# Side-chain preferences of a minibinder against CpxP

An arginine marks one end of the binding site on the periplasmic protein CpxP, placing a positive charge beside a nonpolar patch of leucines and methionines. A helical minibinder of 71 residues was varied against this mixed surface, and each mutant was compared with the running best. All structures and binding effects described here were predicted by computation, and none was measured experimentally.

Target sequence: MRKVTAAVMASTLAFSFLSHAAEVVTSDNWHPGDGATQRSAQNHMFDGISLTEHQRQQMRDLMQQARHEQPPVNVSEMETMHRLVTAEKFDESAVRAQAEKMAQEQVARQVEMARVRNQMYRLLTPEQQAVLNEKHQQRMEQLRDMAQWQKSSSLKLLSSSNSRSQ

Starting binder sequence: SEDEIYRIFLAMEVLEMAENRIFILESNPELMDEDEYNFLLKLQDRLFDEDEIDGYTVEELDFYYIPLLNQ

Predicted structure:
């Protein structure tokens, strides 16, 4: 299990993302002349919306907290479910108990991740919170439009799927 | 800059959705696509990495977010 996970992780990481990220960060260092030009063209749009270095370090600390509290892969839980699923007789009571156990662990993790996000949100100024909330709202609208488009396209694909399978 | 704050919160959402998908795969190991499972584990490892998180754009994070939302 661990050997396979490590090998796939190495091959799944797109090298282009790592190279692109490093190049972008290095090449986009702030420049006084550039900053003045952008600030003039986008007056007050970006004032107070960037993280300070202190906020950035606090965000990193919270990310590390979330990482260190990440539950390990539990092979035993997977093997228990496999045994129950492959049993000659389906024991609904045993399956329910195992599913509830795994679900409770996931709920606890979801609550912890929400706590971390709340802590990150509380680090923001009211102006930064307003930017986050505005972008969140824009994103929710984009997702609603995409879901509606997918429904319409799915109906069209079903109608034309006979021809596409050709 | 303005995307910096949103990028971090979007990365946290992608992490949570990846964990939820991992939970589903681990609850149904006979139906598990191992390539998807290992990709999700690696995605989490990368997004938790301080040195790599600043390198993701909102567009790149959306590339992971949208498929996970549809799972």
């Amino acid at each position: 299990m661990r050997k396979v996970t490590a090998a796939v992780m190495a091959s799944t990481l797109a090298f282009s993302f790592l190279s692109h990220a490093a190049e972008v960060v290095t090449s986009d260092n702030w420049h006084p002349g550039d900053g003045a030009t952008q600030r003039s063209a986008q007056n007050h749009m970006f004032d107070g919306i960037s993280l300070t270095e202190h906020q950035r370090q606090q965000m990193r600390d919270l990310m590390q907290q979330a990482r260190h509290e990440q539950p390990p892969v539990n092979v035993s839980e997977m093997e228990t479910m496999h045994r129950l699923v492959t049993a000659e007789k389906f024991d609904e009571s045993a399956v329910r108990a195992q599913a509830e156990k795994m679900a409770q662990e996931q709920v606890a993790r979801q609550v912890e991740m929400a706590r971390v996000r709340n802590q990150m949100y509380r680090l923001l100024t009211p102006e930064q919170q307003a930017v986050l909330n505005e972008k969140h709202q824009q994103r929710m609208e984009q997702l609603r439009d995409m879901a509606q488009w997918q429904k319409s396209s799915s109906l069209k694909l079903l109608s034309s799927s006979n021809s596409r399978s050709q | 800059s303005e995307d910096e704050i949103y990028r971090i919160f979007l990365a946290m959402e992608v992490l949570e959705m990846a964990e939820n998908r991992i939970f589903i795969l681990e609850s149904n190991p006979e139906l598990m696509d191992e390539d998807e499972y290992n990709f999700l584990l690696k995605l989490q490892d990368r997004l938790f990495d301080e040195d790599e998180i600043d390198g993701y754009t909102v567009e790149e994070l959306d590339f992971y977010y949208i498929p996970l939302l549809n799972q």

In the starting model, the binder's first helix ran along the site. Its E4 paired with that arginine, target R56, while its I5, I8, F9 and M12 lay against the nonpolar patch. Farther along, binder E16 paired with target R117 and binder F23 rested on target M102, A103 and Q106. The other helices supplied flanking contacts.

## E19→Q and K42→E

The mutant carrying E19→Q and K42→E scored level with the starting design, which was retained. In the first helix, binder E19 had formed a salt bridge with target R109, whereas the neutral glutamine hydrogen-bonded to target Q70 in a shifted pose. One polar interaction may have compensated for the other. Binder position 42 had no lasting target contact with either charge.

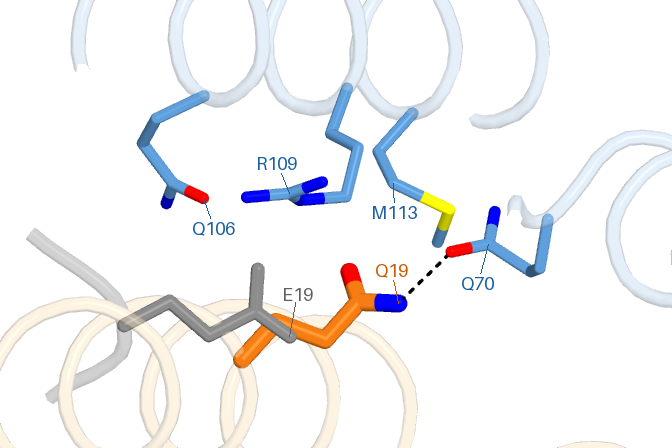
E19→Q, with the old side chain in gray, the new one in orange and target Q70, Q106, R109 and M113 in blue. Each close-up shows one of several predicted models, with close polar atoms joined by dashes; the text goes by what most predictions agree on, which may be fewer bonds.

## F9→E and F39→I

For F9→E with F39→I, the predicted effect was negative. Binder F9 had nestled among target M120, Y121, L124 and L132, while binder F39 made no consistent contact. The mutant could not be placed reliably, so its contacts are unknown. The cost of burying a carboxylate in a nonpolar pocket is a plausible cause, although the substitutions were not separated.

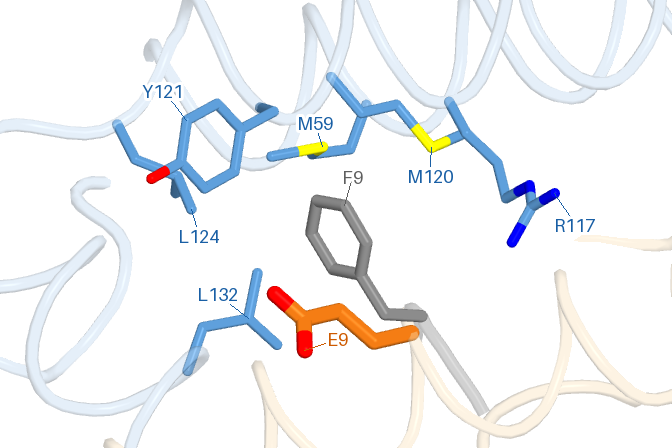
F9→E, superimposed on the earlier design's pose, among target M120, Y121, L124 and L132.

## E50→I

With E50→I alone, the mutant scored far above the starting design and became the running best. Binder E50, in the third helix, had leaned on target R60 and Q64. Isoleucine instead lay against target R56, M59, R60 and M63, suggesting that the methionines and the aliphatic stems of the arginines form a surface suited to a hydrocarbon side chain. As the pose adjusted, the neighboring binder D51 formed salt bridges with both arginines, so their charged tips also had a partner.

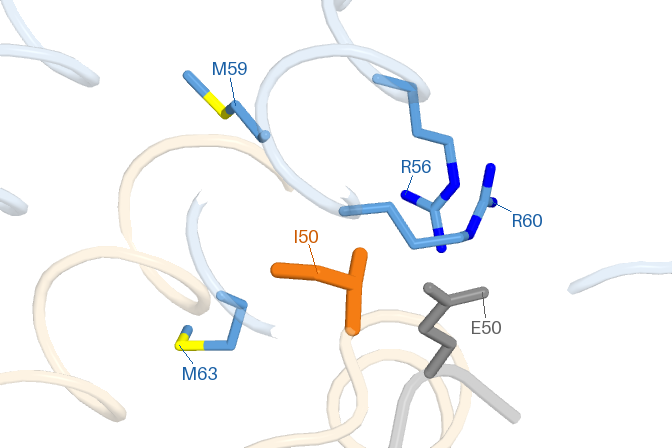
E50→I beside target R56, M59, R60 and M63, with the old binder superimposed on the new pose.

## I5→L and I8→R

Combining I5→L with I8→R gave a mutant expected to be a much weaker binder. Binder I5 had contacted target L51, L124, Q128 and L132, of which leucine kept only L124 and Q128. Binder I8 had rested on target M59, whereas arginine lay on target L51 with its charge near target R56. The salt bridge from binder D51 to that residue also disappeared. Charge repulsion and poorer packing may both have contributed.

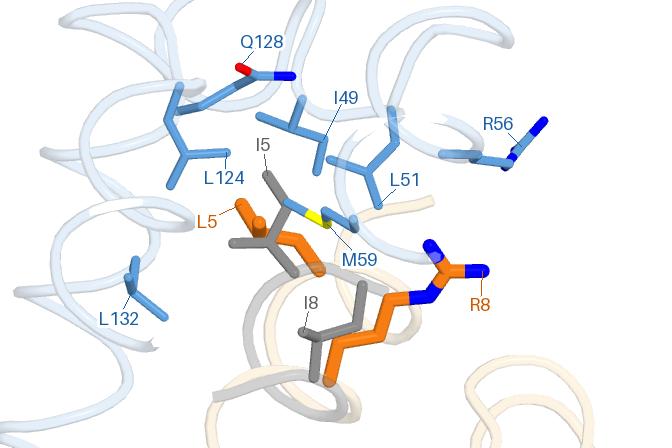
I5→L and I8→R with target L51, R56, M59, L124, Q128 and L132.

## E19→Q and F63→K

The pair E19→Q and F63→K had a positive predicted effect, and both were carried forward. Binder position 19 again exchanged its salt bridge with target R109 for a hydrogen bond to target Q70, and in the altered pose binder F48 reached target M113. Binder position 63, in the fourth helix, had no stable contact before or after. Because E19→Q had made no difference with another partner and before I50 was present, the gain cannot be assigned to either substitution alone.

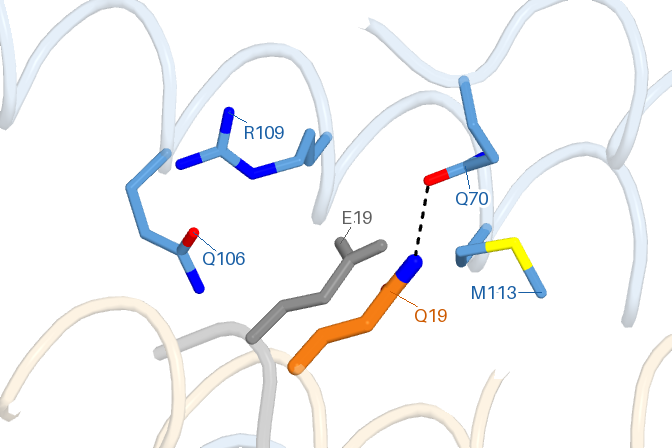
E19→Q among target Q70, Q106, R109 and M113.

## I8→Y and V14→I

The I8→Y and V14→I mutant scored below the running best. Binder I8 by now only grazed the target, whereas tyrosine pressed against target L51 and M59 and hydrogen-bonded to target R56. Binder position 14 remained without a partner. The pose moved, however, and binder M17, N20 and I66 lost packing elsewhere, so accommodating the larger ring may have cost more than its local contacts returned.

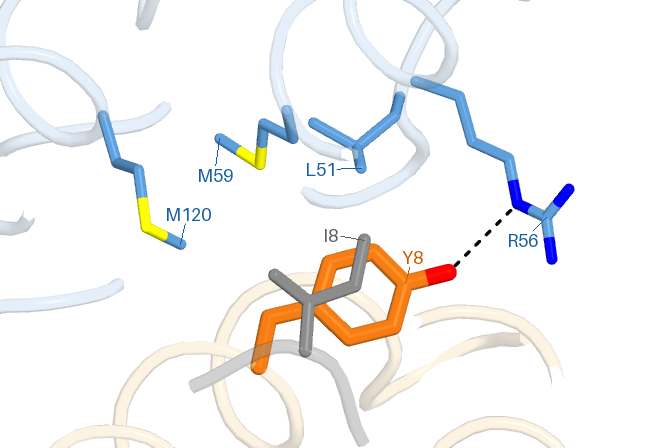
I8→Y beside target L51, R56, M59 and M120.

## Y6→D and E13→N

Introducing Y6→D and E13→N left predicted binding about the same, and neither was kept. Like the tyrosine before it, binder D6 lay against target K135, and it added a salt bridge to target R139. Binder D3 meanwhile lost its bridge to target K135, perhaps cancelling the gain. Binder position 13 was marginal to the interface in both forms.

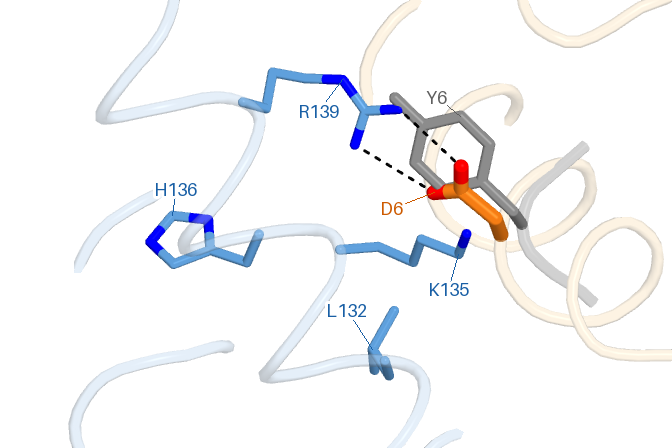
Y6→D near target L132, K135, H136 and R139.

## D62→E

The single substitution D62→E had no clear predicted effect and was not adopted. In the fourth helix, binder D62 had formed a salt bridge with target R139, which the longer glutamate only brushed. This ion pair therefore seems to have contributed little.

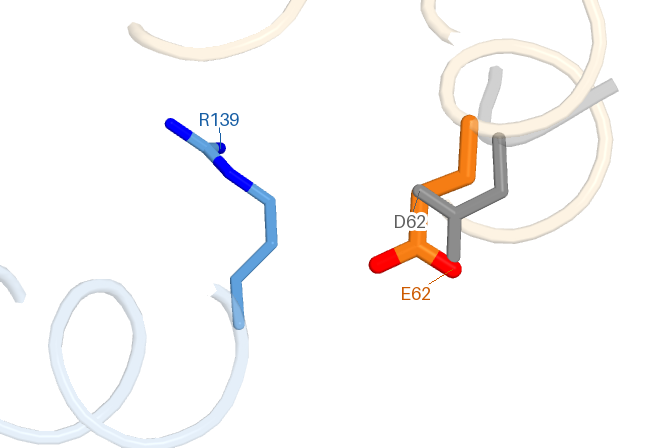
D62→E next to target R139.

## E36→Y and N70→Q

With E36→Y and N70→Q, the mutant was expected to be a stronger binder and became the running best. Binder position 36 held no persistent contact in either form. Near the binder's C terminus, N70 had hydrogen-bonded to target Q150, while glutamine merely skimmed target M9. The pose shifted and binder E13 gained a salt bridge with target R139, but contacts at the substituted positions do not explain the improvement.

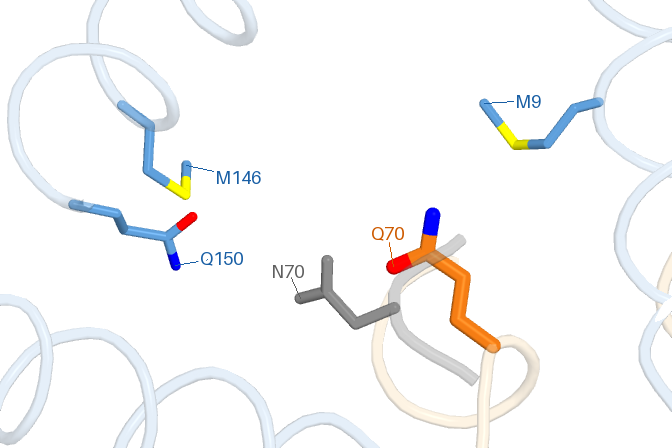
Binder N70→Q with target M9, M146 and Q150.

## N20→V and F23→W

Together, N20→V and F23→W had a negative predicted effect. Binder N20 had touched target V8 and hydrogen-bonded to target Q106 and Q110, bonds that a valine side chain cannot make. Tryptophan kept the phenylalanine's packing against target A103 and Q106 and bonded to the backbone of target M102, but lost target V4. Either the nonpolar residue facing the glutamines or the bulkier ring could have been responsible.

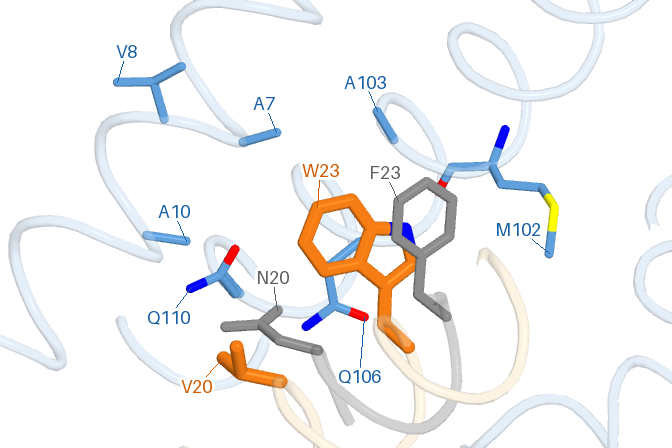
N20→V and F23→W among target V8, M102, A103, Q106 and Q110.

## P29→I and F48→I

The mutant bearing P29→I and F48→I scored far below the running best. Binder P29, in the loop after the first helix, had sat against target M81 and H82, and its replacement lost both. Binder F48, in the second helix, had spanned target A66, R67, Q70 and M113, whereas I48 reached target M63 and R67. The loss of proline's rigidity and of the broad aromatic face may each have mattered.

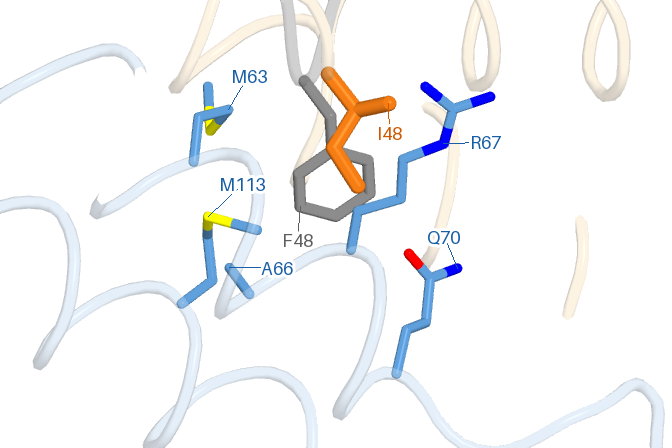
F48→I beside target M63, A66, R67, Q70 and M113.

## N20→Q and L41→Y

After N20→Q and L41→Y, predicted binding was essentially unchanged and the running best stood. Binder Q20 stayed loosely near target Q106 and Q110 without the asparagine's hydrogen bonds, which suggests that those bonds were dispensable in this mutant. In the second helix, binder Y41 rested on target V73 as leucine had.

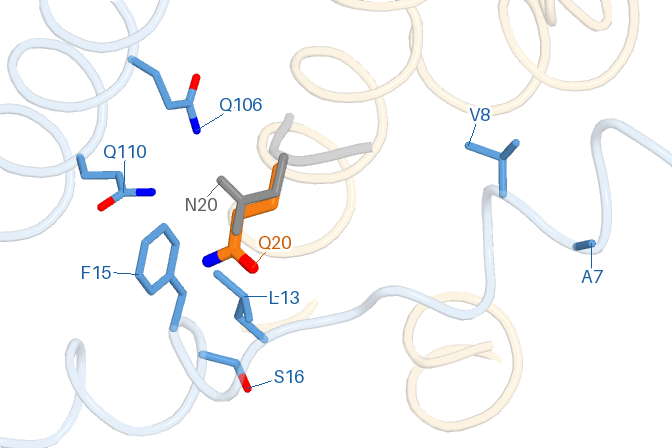
N20→Q near target V8, L13, S16, Q106 and Q110.

## Q71→S

The Q71→S mutant scored on a par with the running best and was set aside. Neither side chain at the binder's C terminus engaged the target consistently, in keeping with the neutral result.

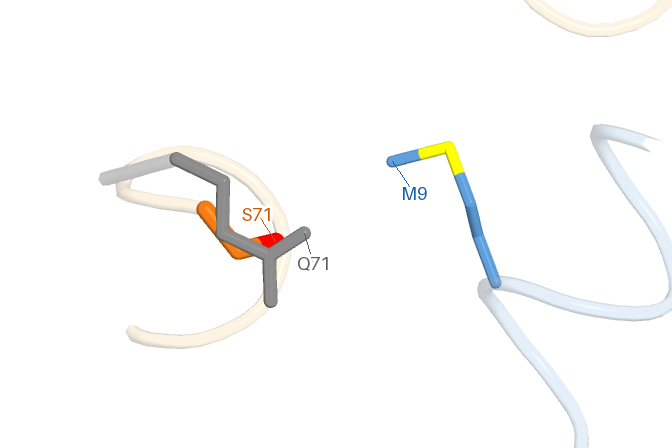
Q71→S and target M9, with the old binder overlaid on the new pose.

## E13→W and L41→F

The predicted effect of E13→W with L41→F was neutral, so neither was retained. Binder E13 had touched target T12 and paired with target R139. Tryptophan lay against that arginine instead, possibly replacing charge attraction with packing of similar value. Binder F41 maintained the contact with target V73, which appeared to accept several large side chains.

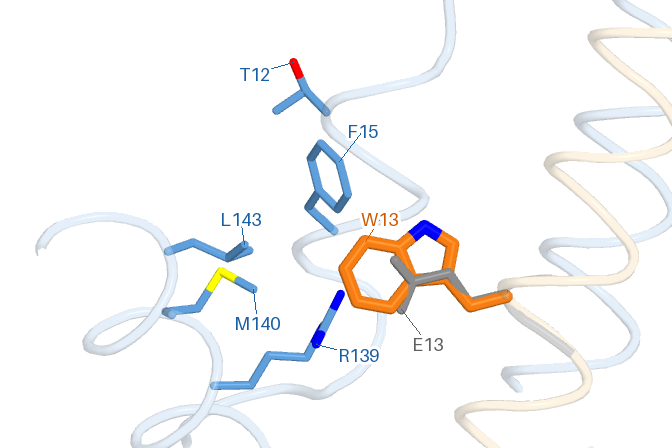
E13→W among target T12, F15, R139, M140 and L143.

## E4→Y and Q70→N

Substituting E4→Y and Q70→N in the binder gave a mutant expected to bind more weakly. Binder E4 had hydrogen-bonded to the backbone of target L51 and paired with target R56, whereas tyrosine made only glancing contact with target S50 and R56. The restored binder N70 lost the glutamine's faint contact with target M9. The ring may have fitted poorly, but the reversal at position 70 also undid part of an earlier favorable pair.

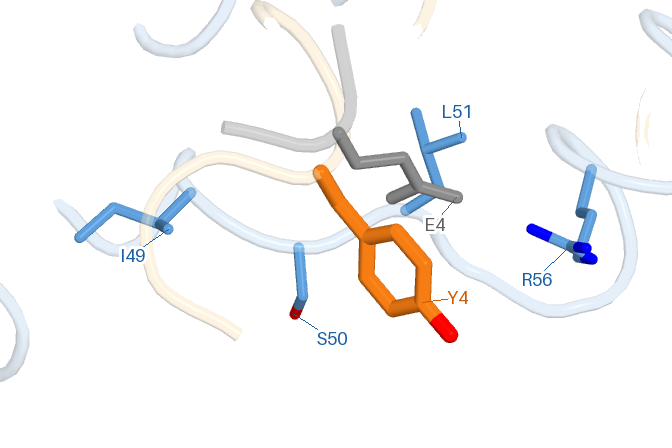
E4→Y beside target I49, S50, L51 and R56.

## E2→D and E4→D

Shortening two acidic side chains, E2→D and E4→D, made no appreciable difference to the prediction, and the running best was kept. Binder E2 had been peripheral, and neither aspartate held a target contact. The bonds from binder E4 to target L51 and R56 were thus lost without evident penalty, so their loss alone is unlikely to explain the result with tyrosine.

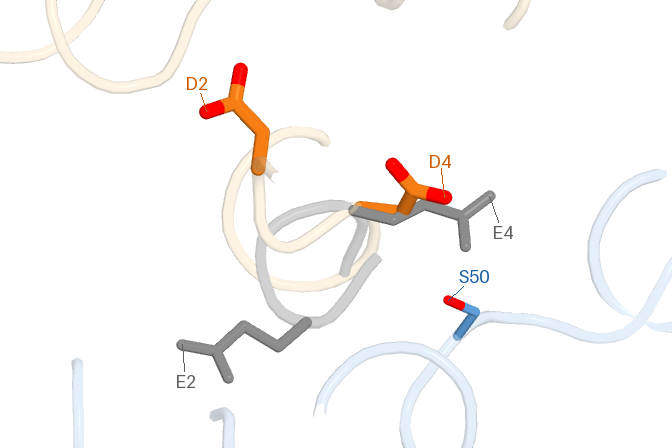
E2→D and E4→D with target S50, the old binder overlaid on the new pose.

## D3→S and M17→Q

With D3→S and M17→Q, the mutant scored below the running best. Serine gave up the salt bridge from binder D3 to target K135, and glutamine lost the methionine's slight contact with target V8. The missing charge is a possible cause, although the same bridge had vanished in the Y6→D mutant without a net cost.

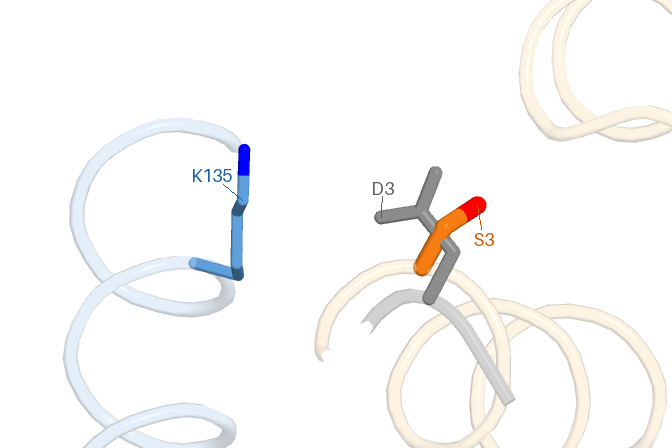
D3→S next to target K135.

## N20→V and Q71→Y

Pairing N20→V with Q71→Y produced a negative predicted effect. Valine again lost the hydrogen bonds to target Q106 and Q110, while binder position 71 remained unengaged. Both valine mutants fared worse and the glutamine mutant did not, which suggests that polarity at binder position 20 mattered more than those particular bonds.

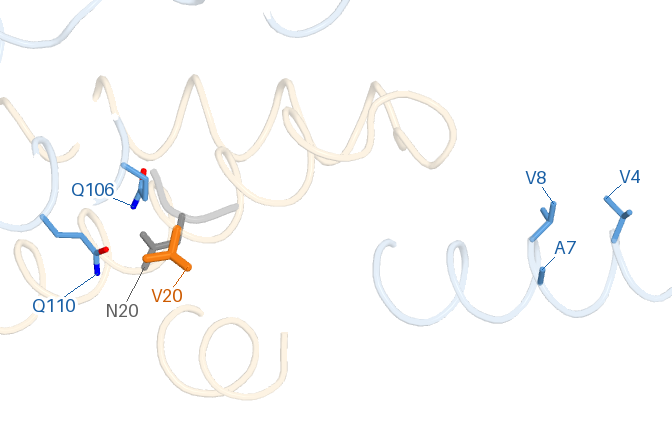
N20→V among target V4, A7, V8, Q106 and Q110.

## E26→M and P29→M

The E26→M and P29→M mutant was expected to be a far weaker binder. Binder M26 kept the glutamate's contact with target M78 and added target V73, but binder M29 lost the proline's hold on target M81 and H82. Binder F23 and L41 also lost packing as the pose moved. Both mutants lacking the proline fell steeply, pointing to a role in shaping the loop, though it was never replaced alone.

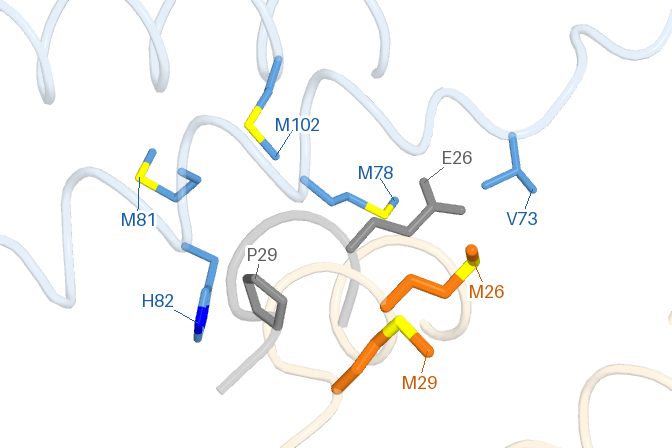
E26→M and P29→M with target V73, M78, M81, H82 and M102.

## The resulting design and the preferences of the site

The best design overall carried E19→Q, E36→Y, E50→I, F63→K and N70→Q. It scored far above the starting design, and its interface was predicted with confidence.

Final binder sequence: SEDEIYRIFLAMEVLEMAQNRIFILESNPELMDEDYYNFLLKLQDRLFDIDEIDGYTVEELDKYYIPLLQQ

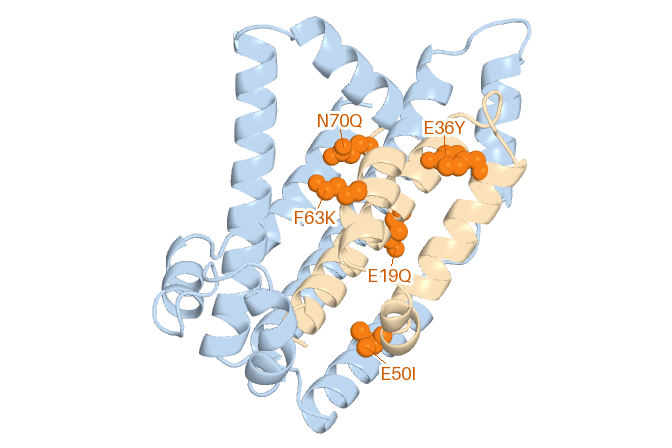
The whole final complex, with the target in pale blue, the binder in pale orange and side chains that differ from the start as orange spheres.

The predictions most clearly favor a nonpolar side chain such as isoleucine at binder position 50, against target M59 and M63, with the acidic binder D51 meeting target R56 and R60. On the less direct evidence of paired substitutions, they favor keeping the binder's hydrophobic I5, I8 and F9, an amide at position 20, proline at 29 and phenylalanine at 23 and 48. Binder M12 and E16 contacted the region around target R117 in both the starting and final models but were never varied.

The predictions disfavor a charge in the pocket around binder position 9, arginine or a bulky ring at 8, and valine at 20. More tentatively, they favor leaving binder positions 3 and 4 acidic. Binder positions 6, 13, 41, 62 and 71 tolerated change, and individual salt bridges could often be exchanged or lost, so the modelled site appears to reward well-fitted nonpolar packing above any single ion pair.